User: A phenylalanine sits on a helix toward the C-terminal end of an archaeal ParE, the toxin of the parDE toxin-antitoxin system. I am looking at a nanobody aimed at this protein.

The target: MLLNIMYEIRSIPLFDDVFSKIIPLNKQDDFKRRILKLSENPYAGKPLGYKYLREIKLDKFRVYYMVFDKEVIVLLITVSDKKTQKKTIDFIKQNTHLFKEIVKNINNKGVM

The starting nanobody: QVQLVESGGGLAQAGGSLRLSCAASGRTDSTYVTAWFRQPPGKEREFVAAGIWLFDVTYYADSVKGRFTISRDNAKNTVYLQMNSLKPEDTAVYYCAASKSIDFEKSSDYAYWGQGTQVTVSS

Modelled complex:
Amino acid sequence: MLLNIMYEIRSIPLFDDVFSKIIPLNKQDDFKRRILKLSENPYAGKPLGYKYLREIKLDKFRVYYMVFDKEVIVLLITVSDKKTQKKTIDFIKQNTHLFKEIVKNINNKGVM
Amino acid sequence: QVQLVESGGGLAQAGGSLRLSCAASGRTDSTYVTAWFRQPPGKEREFVAAGIWLFDVTYYADSVKGRFTISRDNAKNTVYLQMNSLKPEDTAVYYCAASKSIDFEKSSDYAYWGQGTQVTVSS
């Protein structure tokens, strides 16, 4: 029997702001619980051209995240609906270097 | 490849209002953030407000929150800063900036800058 590694779920301010804006209040707690399952299974989402860049579908919405195996972190990037999905994926792909740097800085804050 | 032109600066009384405009031209489809910075006399340039328009989210420095509003007219490729309840402390050169990055608070994150427009608020 192999124990699963538990990933820490972290978010950037963009994720928090978009989530609160577009996800109906009465669904937010349920969606947060479903997102937290990524802690046990970070690769459950659909890959978006890279193994580490994934989306999960929550009803009609998509949550975009990156998996960092070395740091044992899932970084929540943003949310979209169907209408803005393609533009959102393009945006994330053009900014992957920034998200990698954010995770690097998280580790640095914990050491000193 | 992106040109930014500010307008709308000038002299205002304390408690008054001004609206700044930032007209963008060139290859604007790859700039995700538009922001306003300001440089008060004798001080370093500081963040005022930003918009990440793909997601329709906006951010404000604490000192202007509730008084200033950033907005965009997509048809005109123009970003505005509506400044209400102006204070003498708002006196500064205001700069429009655009970035390909979502990091928006540091001036070093921005690749494109306008020329600046002077705002002066008298007592």
């Amino acid at each position: 029997m192999l124990l699963n590694i538990m990933y820490e779920i972290r978010s950037i301010p963009l994720f928090d702001d978009v989530f609160s804006k577009i996800i109906p209040l009465n669904k937010q707690d349920d969606f947060k619980r479903r997102i937290l399952k990524l802690s046990e299974n970070p690769y459950a989402g659909k890959p978006l051209g890279y193994k580490y860049l994934r989306e999960i579908k929550l009803d009609k919405f998509r949550v975009y995240y990156m998996v960092f195996d070395k740091e044992v972190i899932v970084l929540l990037i943003t949310v979209s609906d169907k209408k803005t999905q393609k533009k959102t994926i393009d945006f994330i792909k053009q900014n992957t270097h920034l998200f990698k740097e954010i995770v690097k800085n998280i580790n640095n804050k914990g050491v000193m | 490849q992106v040109q930014l032109v500010e307008s709308g600066g000038g002299l205002a009384q304390a408690g008054g209002s001004l609206r700044l405009s930032c007209a963008a031209s060139g290859r604007t489809d790859s700039t995700y953030v538009t922001a306003w910075f300001r440089q008060p006399p004798g001080k370093e340039r500081e963040f005022v407000a930003a918009g990440i328009w793909l997601f329709d989210v906006t951010y404000y420095a604490d000192s202007v929150k509730g008084r200033f509003t950033i907005s965009r007219d997509n048809a005109k490729n123009t970003v505005y800063l509506q400044m209400n309840s102006l204070k003498p402390e708002d006196t500064a050169v205001y700069y429009c900036a655009a970035s390909k990055s979502i990091d928006f608070e540091k001036s070093s994150d921005y690749a494109y800058w306008g020329q600046g427009t002077q705002v002066t608020v008298s007592s």

That phenylalanine is the target's F91, with each chain numbered sequentially rather than by an antibody scheme. How are substitutions in the nanobody judged?

Expert: Each design is compared with the baseline, the best design so far. All structures and binding effects come from computer modelling, not from measurement. The starting nanobody has no reliably predicted position on the target.

User: Does L54→M, in the binder's CDR2, improve binding?

Expert: No, the prediction is a regression. Methionine trades a branched hydrophobic side chain for a longer, more flexible one, but neither version docks reliably, so contacts cannot explain the loss.

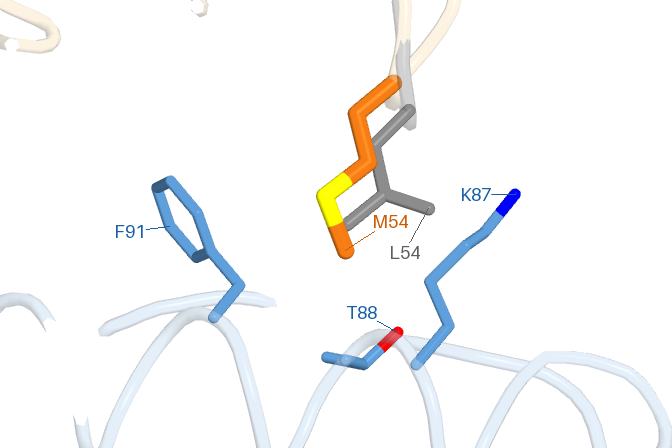
L54→M near target K87, T88 and F91, with the old side chain gray, the new one orange and target residues blue. Dashes in these pictures mark polar contacts in a single prediction; only those that persist from model to model count as bonds in the text.

User: Does F55→V, next door, damage the interface?

Expert: Yes, predicted binding suffers. Valine keeps the hydrophobic character but gives up the aromatic ring and much of the reach. The docking remains uncertain.

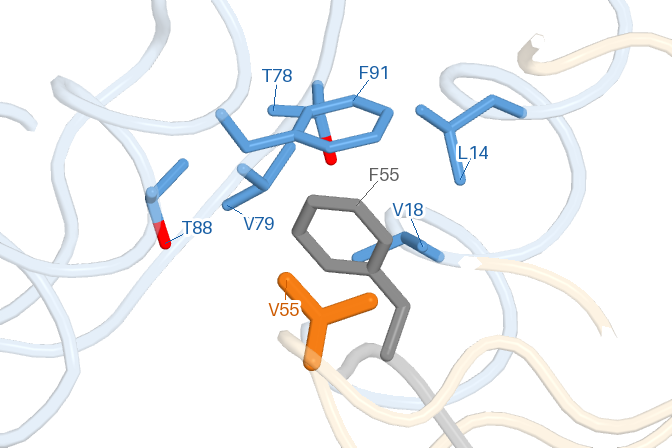
F55→V with target L14, V18, T78, T88 and F91.

User: What would you expect from Y59→V, also in CDR2?

Expert: Expect weaker binding. The ring and its hydrogen-bonding hydroxyl both go, though without a settled complex I cannot say which matters.

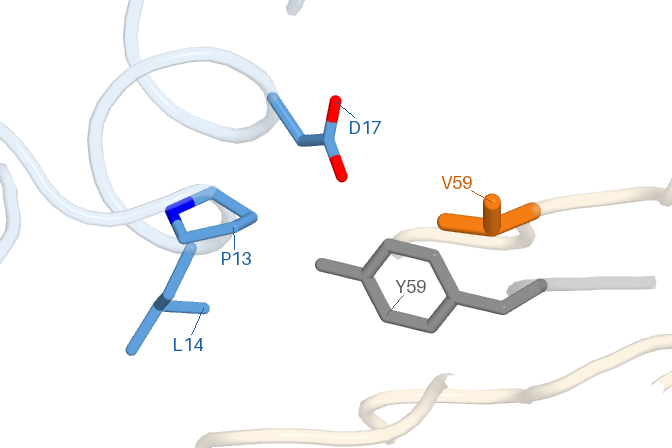
Y59→V with target P13, L14 and D17.

User: Is F55→L with D56→N an improvement?

Expert: No, it is a predicted step back. The pair removes a ring and a negative charge from CDR2. No dependable arrangement emerges, and this design cannot separate the two effects.

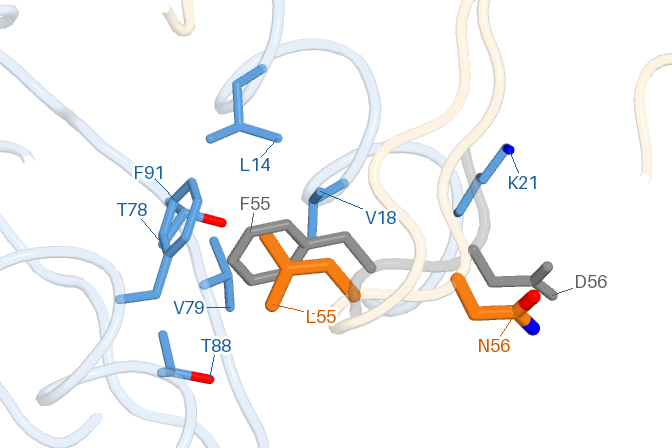
F55→L and D56→N with target L14, V18, K21 and F91.

User: Does F55→H with D56→Q hurt?

Expert: Yes, binding likely suffers. Histidine offers a smaller, more polar ring, and glutamine is longer than aspartate and uncharged. The placement is again too uncertain to interpret.

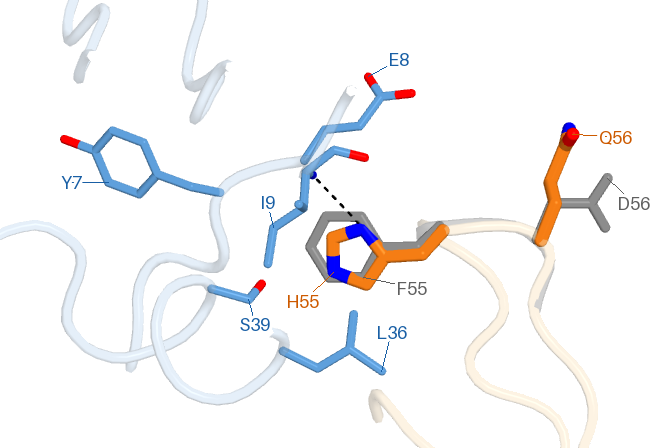
F55→H and D56→Q near target Y7, E8 and I9, with the old binder laid onto the new pose.

User: What should I expect from F55→G?

Expert: Weaker binding, probably. Glycine removes the side chain altogether and loosens the backbone, and the nanobody still finds no definite seat.

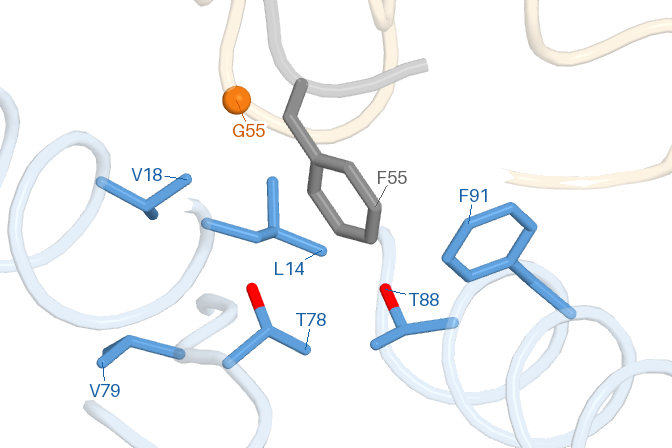
F55→G with target L14, V18, T78, T88 and F91.

User: Does F55→L alone improve matters?

Expert: No, modelled binding drops, with the docking still unresolved. Every replacement for F55 so far does worse, which suggests that a large, nonpolar ring is useful here and hydrophobicity alone is not enough.

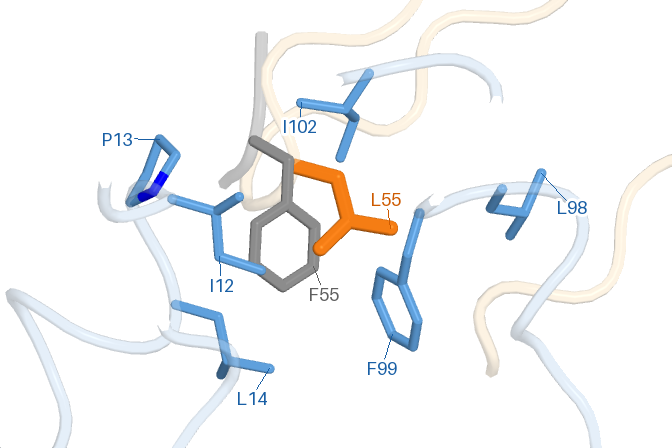
F55→L near target I12, P13, L14 and L98, with the old binder laid onto the new pose.

User: Does D103→L, in CDR3, damage the interface?

Expert: No, it likely benefits binding. The nanobody now takes a well-defined position, with its L103 resting against the target's L98. A carboxylate is costly to strip of water beside a hydrophobic side chain, whereas two leucines associate readily, which may explain the gain. This design becomes the baseline.

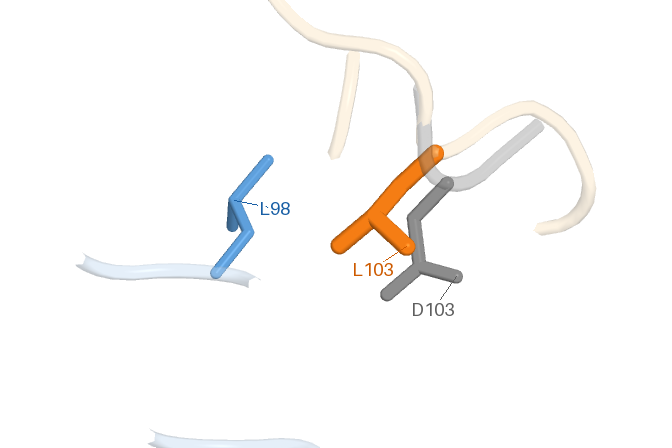
D103→L with target L98.

User: What would you expect from Y32→L, in CDR1, together with L103→W?

Expert: Expect much weaker binding. In the baseline, the binder's Y32 lies against target F91 and Q94 and hydrogen-bonds to Q94, while L103 meets target L98. With both replaced, the defined docking disappears. Leucine cannot make that side-chain hydrogen bond and tryptophan may be too bulky, but either could be responsible.

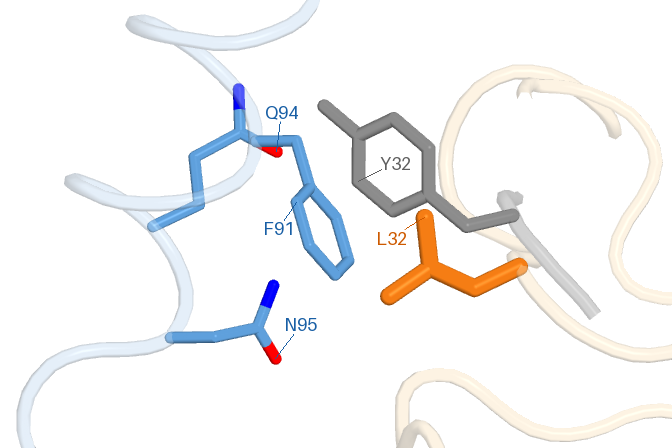
Y32→L with target F91, Q94 and N95.

User: Is V57→L, in CDR2, an improvement?

Expert: Yes, a predicted improvement, and it joins the baseline. Valine only grazes target L14, D17 and V18, whereas the longer leucine sits firmly against D17. Meanwhile the binder's D56 exchanges its salt bridge with target K21 for a backbone hydrogen bond to the same residue. The closer fit against this helix seems to outweigh the lost charge pair.

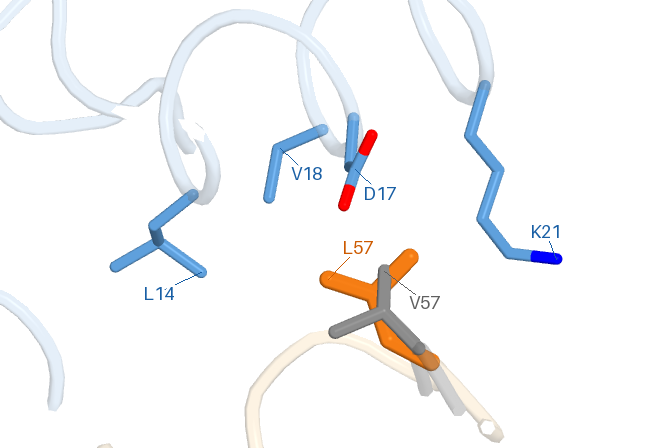
V57→L with target L14, D17, V18 and K21.

User: Does I102→P with F104→Y, both in CDR3, do any harm?

Expert: No, binding likely gains, and both substitutions carry forward. The binder's I102 touches target L14, F91 and L98, and proline keeps F91 and L98 while giving up L14. Neither residue at 104 holds a consistent contact. Proline may stiffen the loop in a useful shape, but the contacts do not explain the gain, and neither substitution can take sole credit.

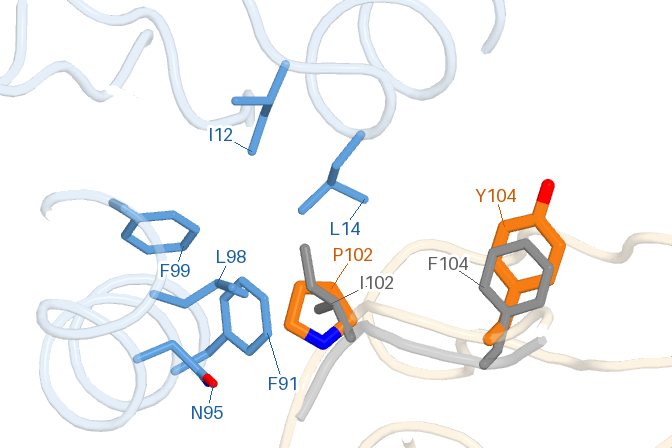
I102→P and F104→Y with target L14, F91 and L98.

User: What would you expect from L54→F?

Expert: Expect a large loss of binding. The binder's L54 nestles against target K87 and F91, and with phenylalanine the complex no longer settles. Since methionine also does worse, I infer that this spot suits leucine's compact, branched shape.

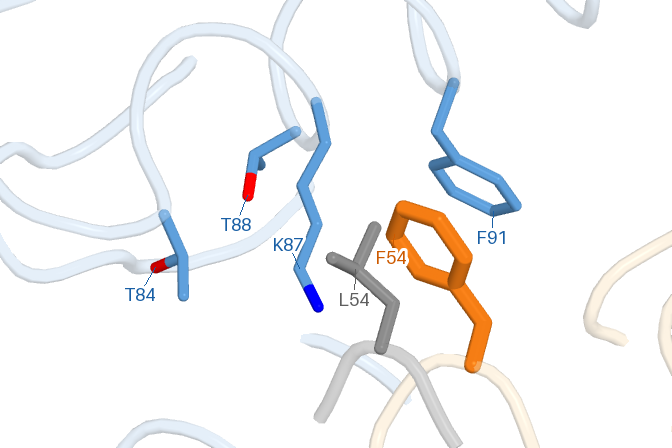
L54→F with target T84, K87, T88 and F91.

User: Does Y32→Q improve binding?

Expert: No, predicted binding is neither better nor worse, so the baseline keeps tyrosine. Glutamine loses the contacts with target F91 and Q94, hydrogen bond included, and makes no lasting ones of its own. Those interactions look dispensable here. That casts some suspicion on L103→W in the earlier pair, though glutamine is not leucine and the baseline has since changed.

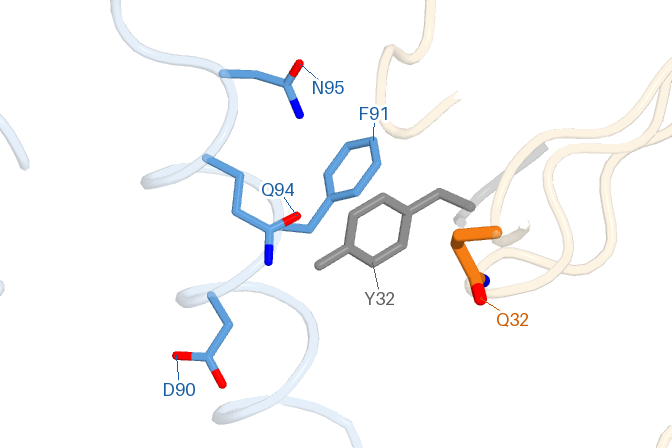
Y32→Q with target D90, F91, Q94 and N95.

User: Does L54→P with Y59→H damage the interface?

Expert: Yes, predicted binding suffers badly. Proline still touches target F91, but a backbone hydrogen bond replaces the snug contact with K87. The binder's Y59 leans on target D17 and hydrogen-bonds to it, whereas histidine hardly reaches it.

Elsewhere, binder Y32 stops resting on target Q94, F55 leaves T88, and K100 loses its backbone hydrogen bond to N95. New contacts from binder P102, Y104 and E105, to target F99, D17 and P13 respectively, evidently do not compensate. The blame cannot be divided between the substitutions.

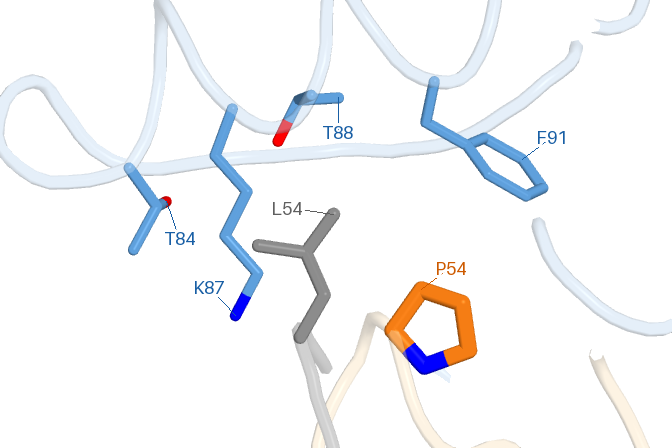
L54→P with target T84, K87, T88 and F91.

User: What should I expect from V33→T, in CDR1?

Expert: Stronger binding, probably, and this design is the new baseline. Threonine swaps a methyl for a hydroxyl at about the same size. Neither residue engages the target consistently, so contacts offer no explanation; an effect on the nanobody's own loops is possible.

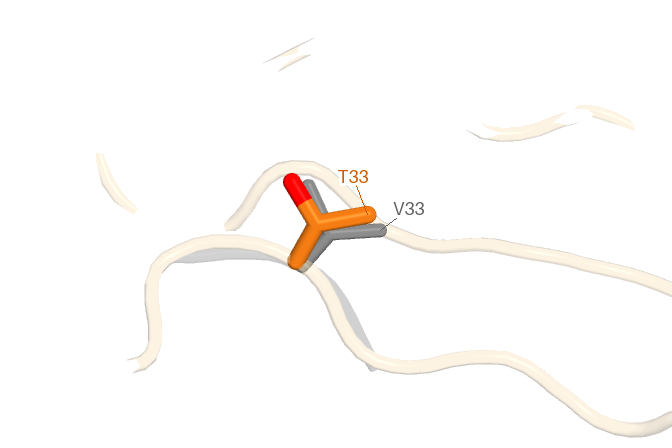
V33→T, with no target residue close enough to be drawn.

User: Is S101→Q, in CDR3, an improvement?

Expert: No, it is a large predicted regression. The small serine just brushes target N95 and L98. Glutamine instead lies against target N105 and hydrogen-bonds to it. Reaching that different partner may mean the longer side chain displaces the loop, so a new hydrogen bond need not be a gain.

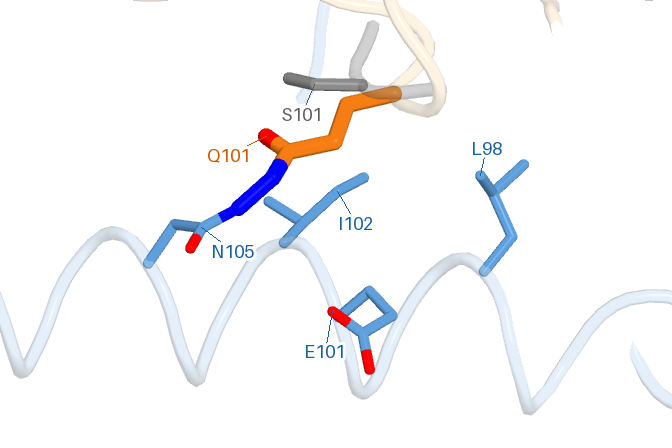
S101→Q near target L98, E101, I102 and N105, with the old binder laid onto the new pose.

User: Does F55→Y with Y59→G hurt?

Expert: Yes, binding likely suffers greatly. The binder's F55 is surrounded by target L14, V18, T78, T88 and F91. Tyrosine keeps L14, V18 and T78 and hydrogen-bonds to both threonines, but loses the nonpolar contact with T88 and F91. Binder L54 also parts from F91, and glycine at 59 abandons the hydrogen bond to target D17.

Binder Y104 picks up a hydrogen bond to D17, and P102 gains target N95 and F99, without rescuing the design. The added hydroxyl may disturb a largely hydrophobic pocket, but the loss of Y59 could matter as much.

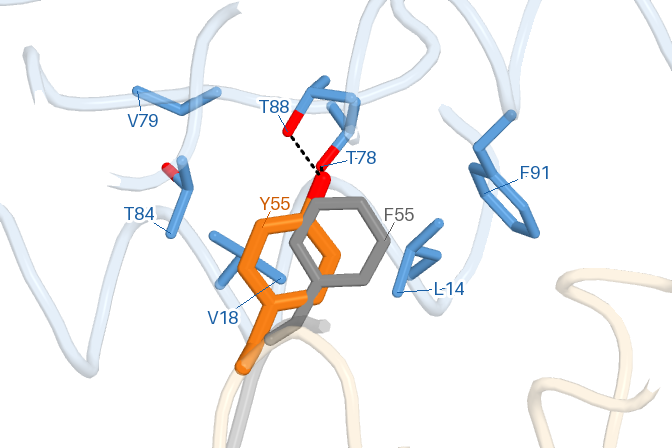
F55→Y with target L14, V18, T78, T88 and F91.

User: What would you expect from D56→Y with L103→K?

Expert: Expect far weaker binding. The baseline has a backbone hydrogen bond from binder D56 to target K21, and L103 against target L98; this design has no dependable docking at all. A charge beside L98 would be unwelcome, as the original aspartate suggests, but the bulky tyrosine may contribute too.

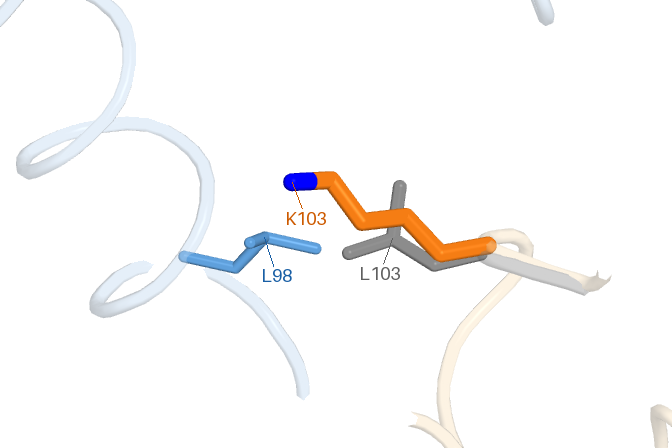
L103→K with target L98, the variant laid onto the earlier design's pose.

User: Does L57→N improve binding?

Expert: No, the prediction is a steep decline. Leucine's firm contact with target D17 gives way to glancing ones with L14, D17, V18 and K21, and the nanobody shifts on the target. Asparagine is similar in size but polar. With valine also behind leucine, the position appears to need both reach and nonpolar surface.

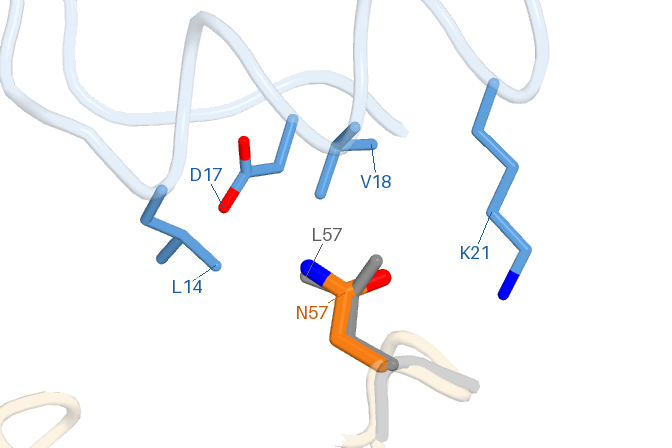
L57→N with target L14, D17, V18 and K21.

User: Which design comes out best overall?

Expert: The one carrying V33→T, V57→L, I102→P, D103→L and F104→Y. It is predicted to bind far better than the starting nanobody, with a confidently modelled interface.

Its sequence: QVQLVESGGGLAQAGGSLRLSCAASGRTDSTYTTAWFRQPPGKEREFVAAGIWLFDLTYYADSVKGRFTISRDNAKNTVYLQMNSLKPEDTAVYYCAASKSPLYEKSSDYAYWGQGTQVTVSS

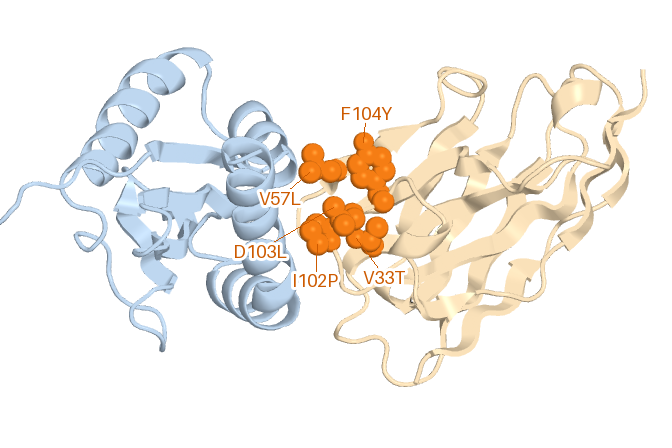
The whole final complex, with the target pale blue, the binder pale orange and side chains that differ from the start as orange spheres.

User: So what does this target want from a binder?

Expert: The predictions favor well-fitted hydrophobic side chains against a mostly helical surface around target F91. In the binder's CDR2, that means phenylalanine at 55, reaching target L14, V18, T78, T88 and F91, leucine at 54 against K87 and F91, and leucine at 57 against D17. In CDR3, they favor leucine at 103 on target L98, a small residue at 101, and proline at 102 against F91 and L98, although proline's benefit is seen only alongside Y104.

Hydrogen bonds border this core: binder Y59 to target D17, and the backbones of D56 and K100 to target K21 and N95. Tyrosine at 59 is worth keeping, since every design replacing it falls behind, while Y32 can give way to glutamine. Threonine at 33 is preferred for reasons the contacts leave open.

The predictions argue against charge at 103, a smaller residue at 55, an aromatic ring at 54, asparagine at 57 and glutamine at 101. They also warn against giving up a close hydrophobic fit merely to add a hydrogen bond.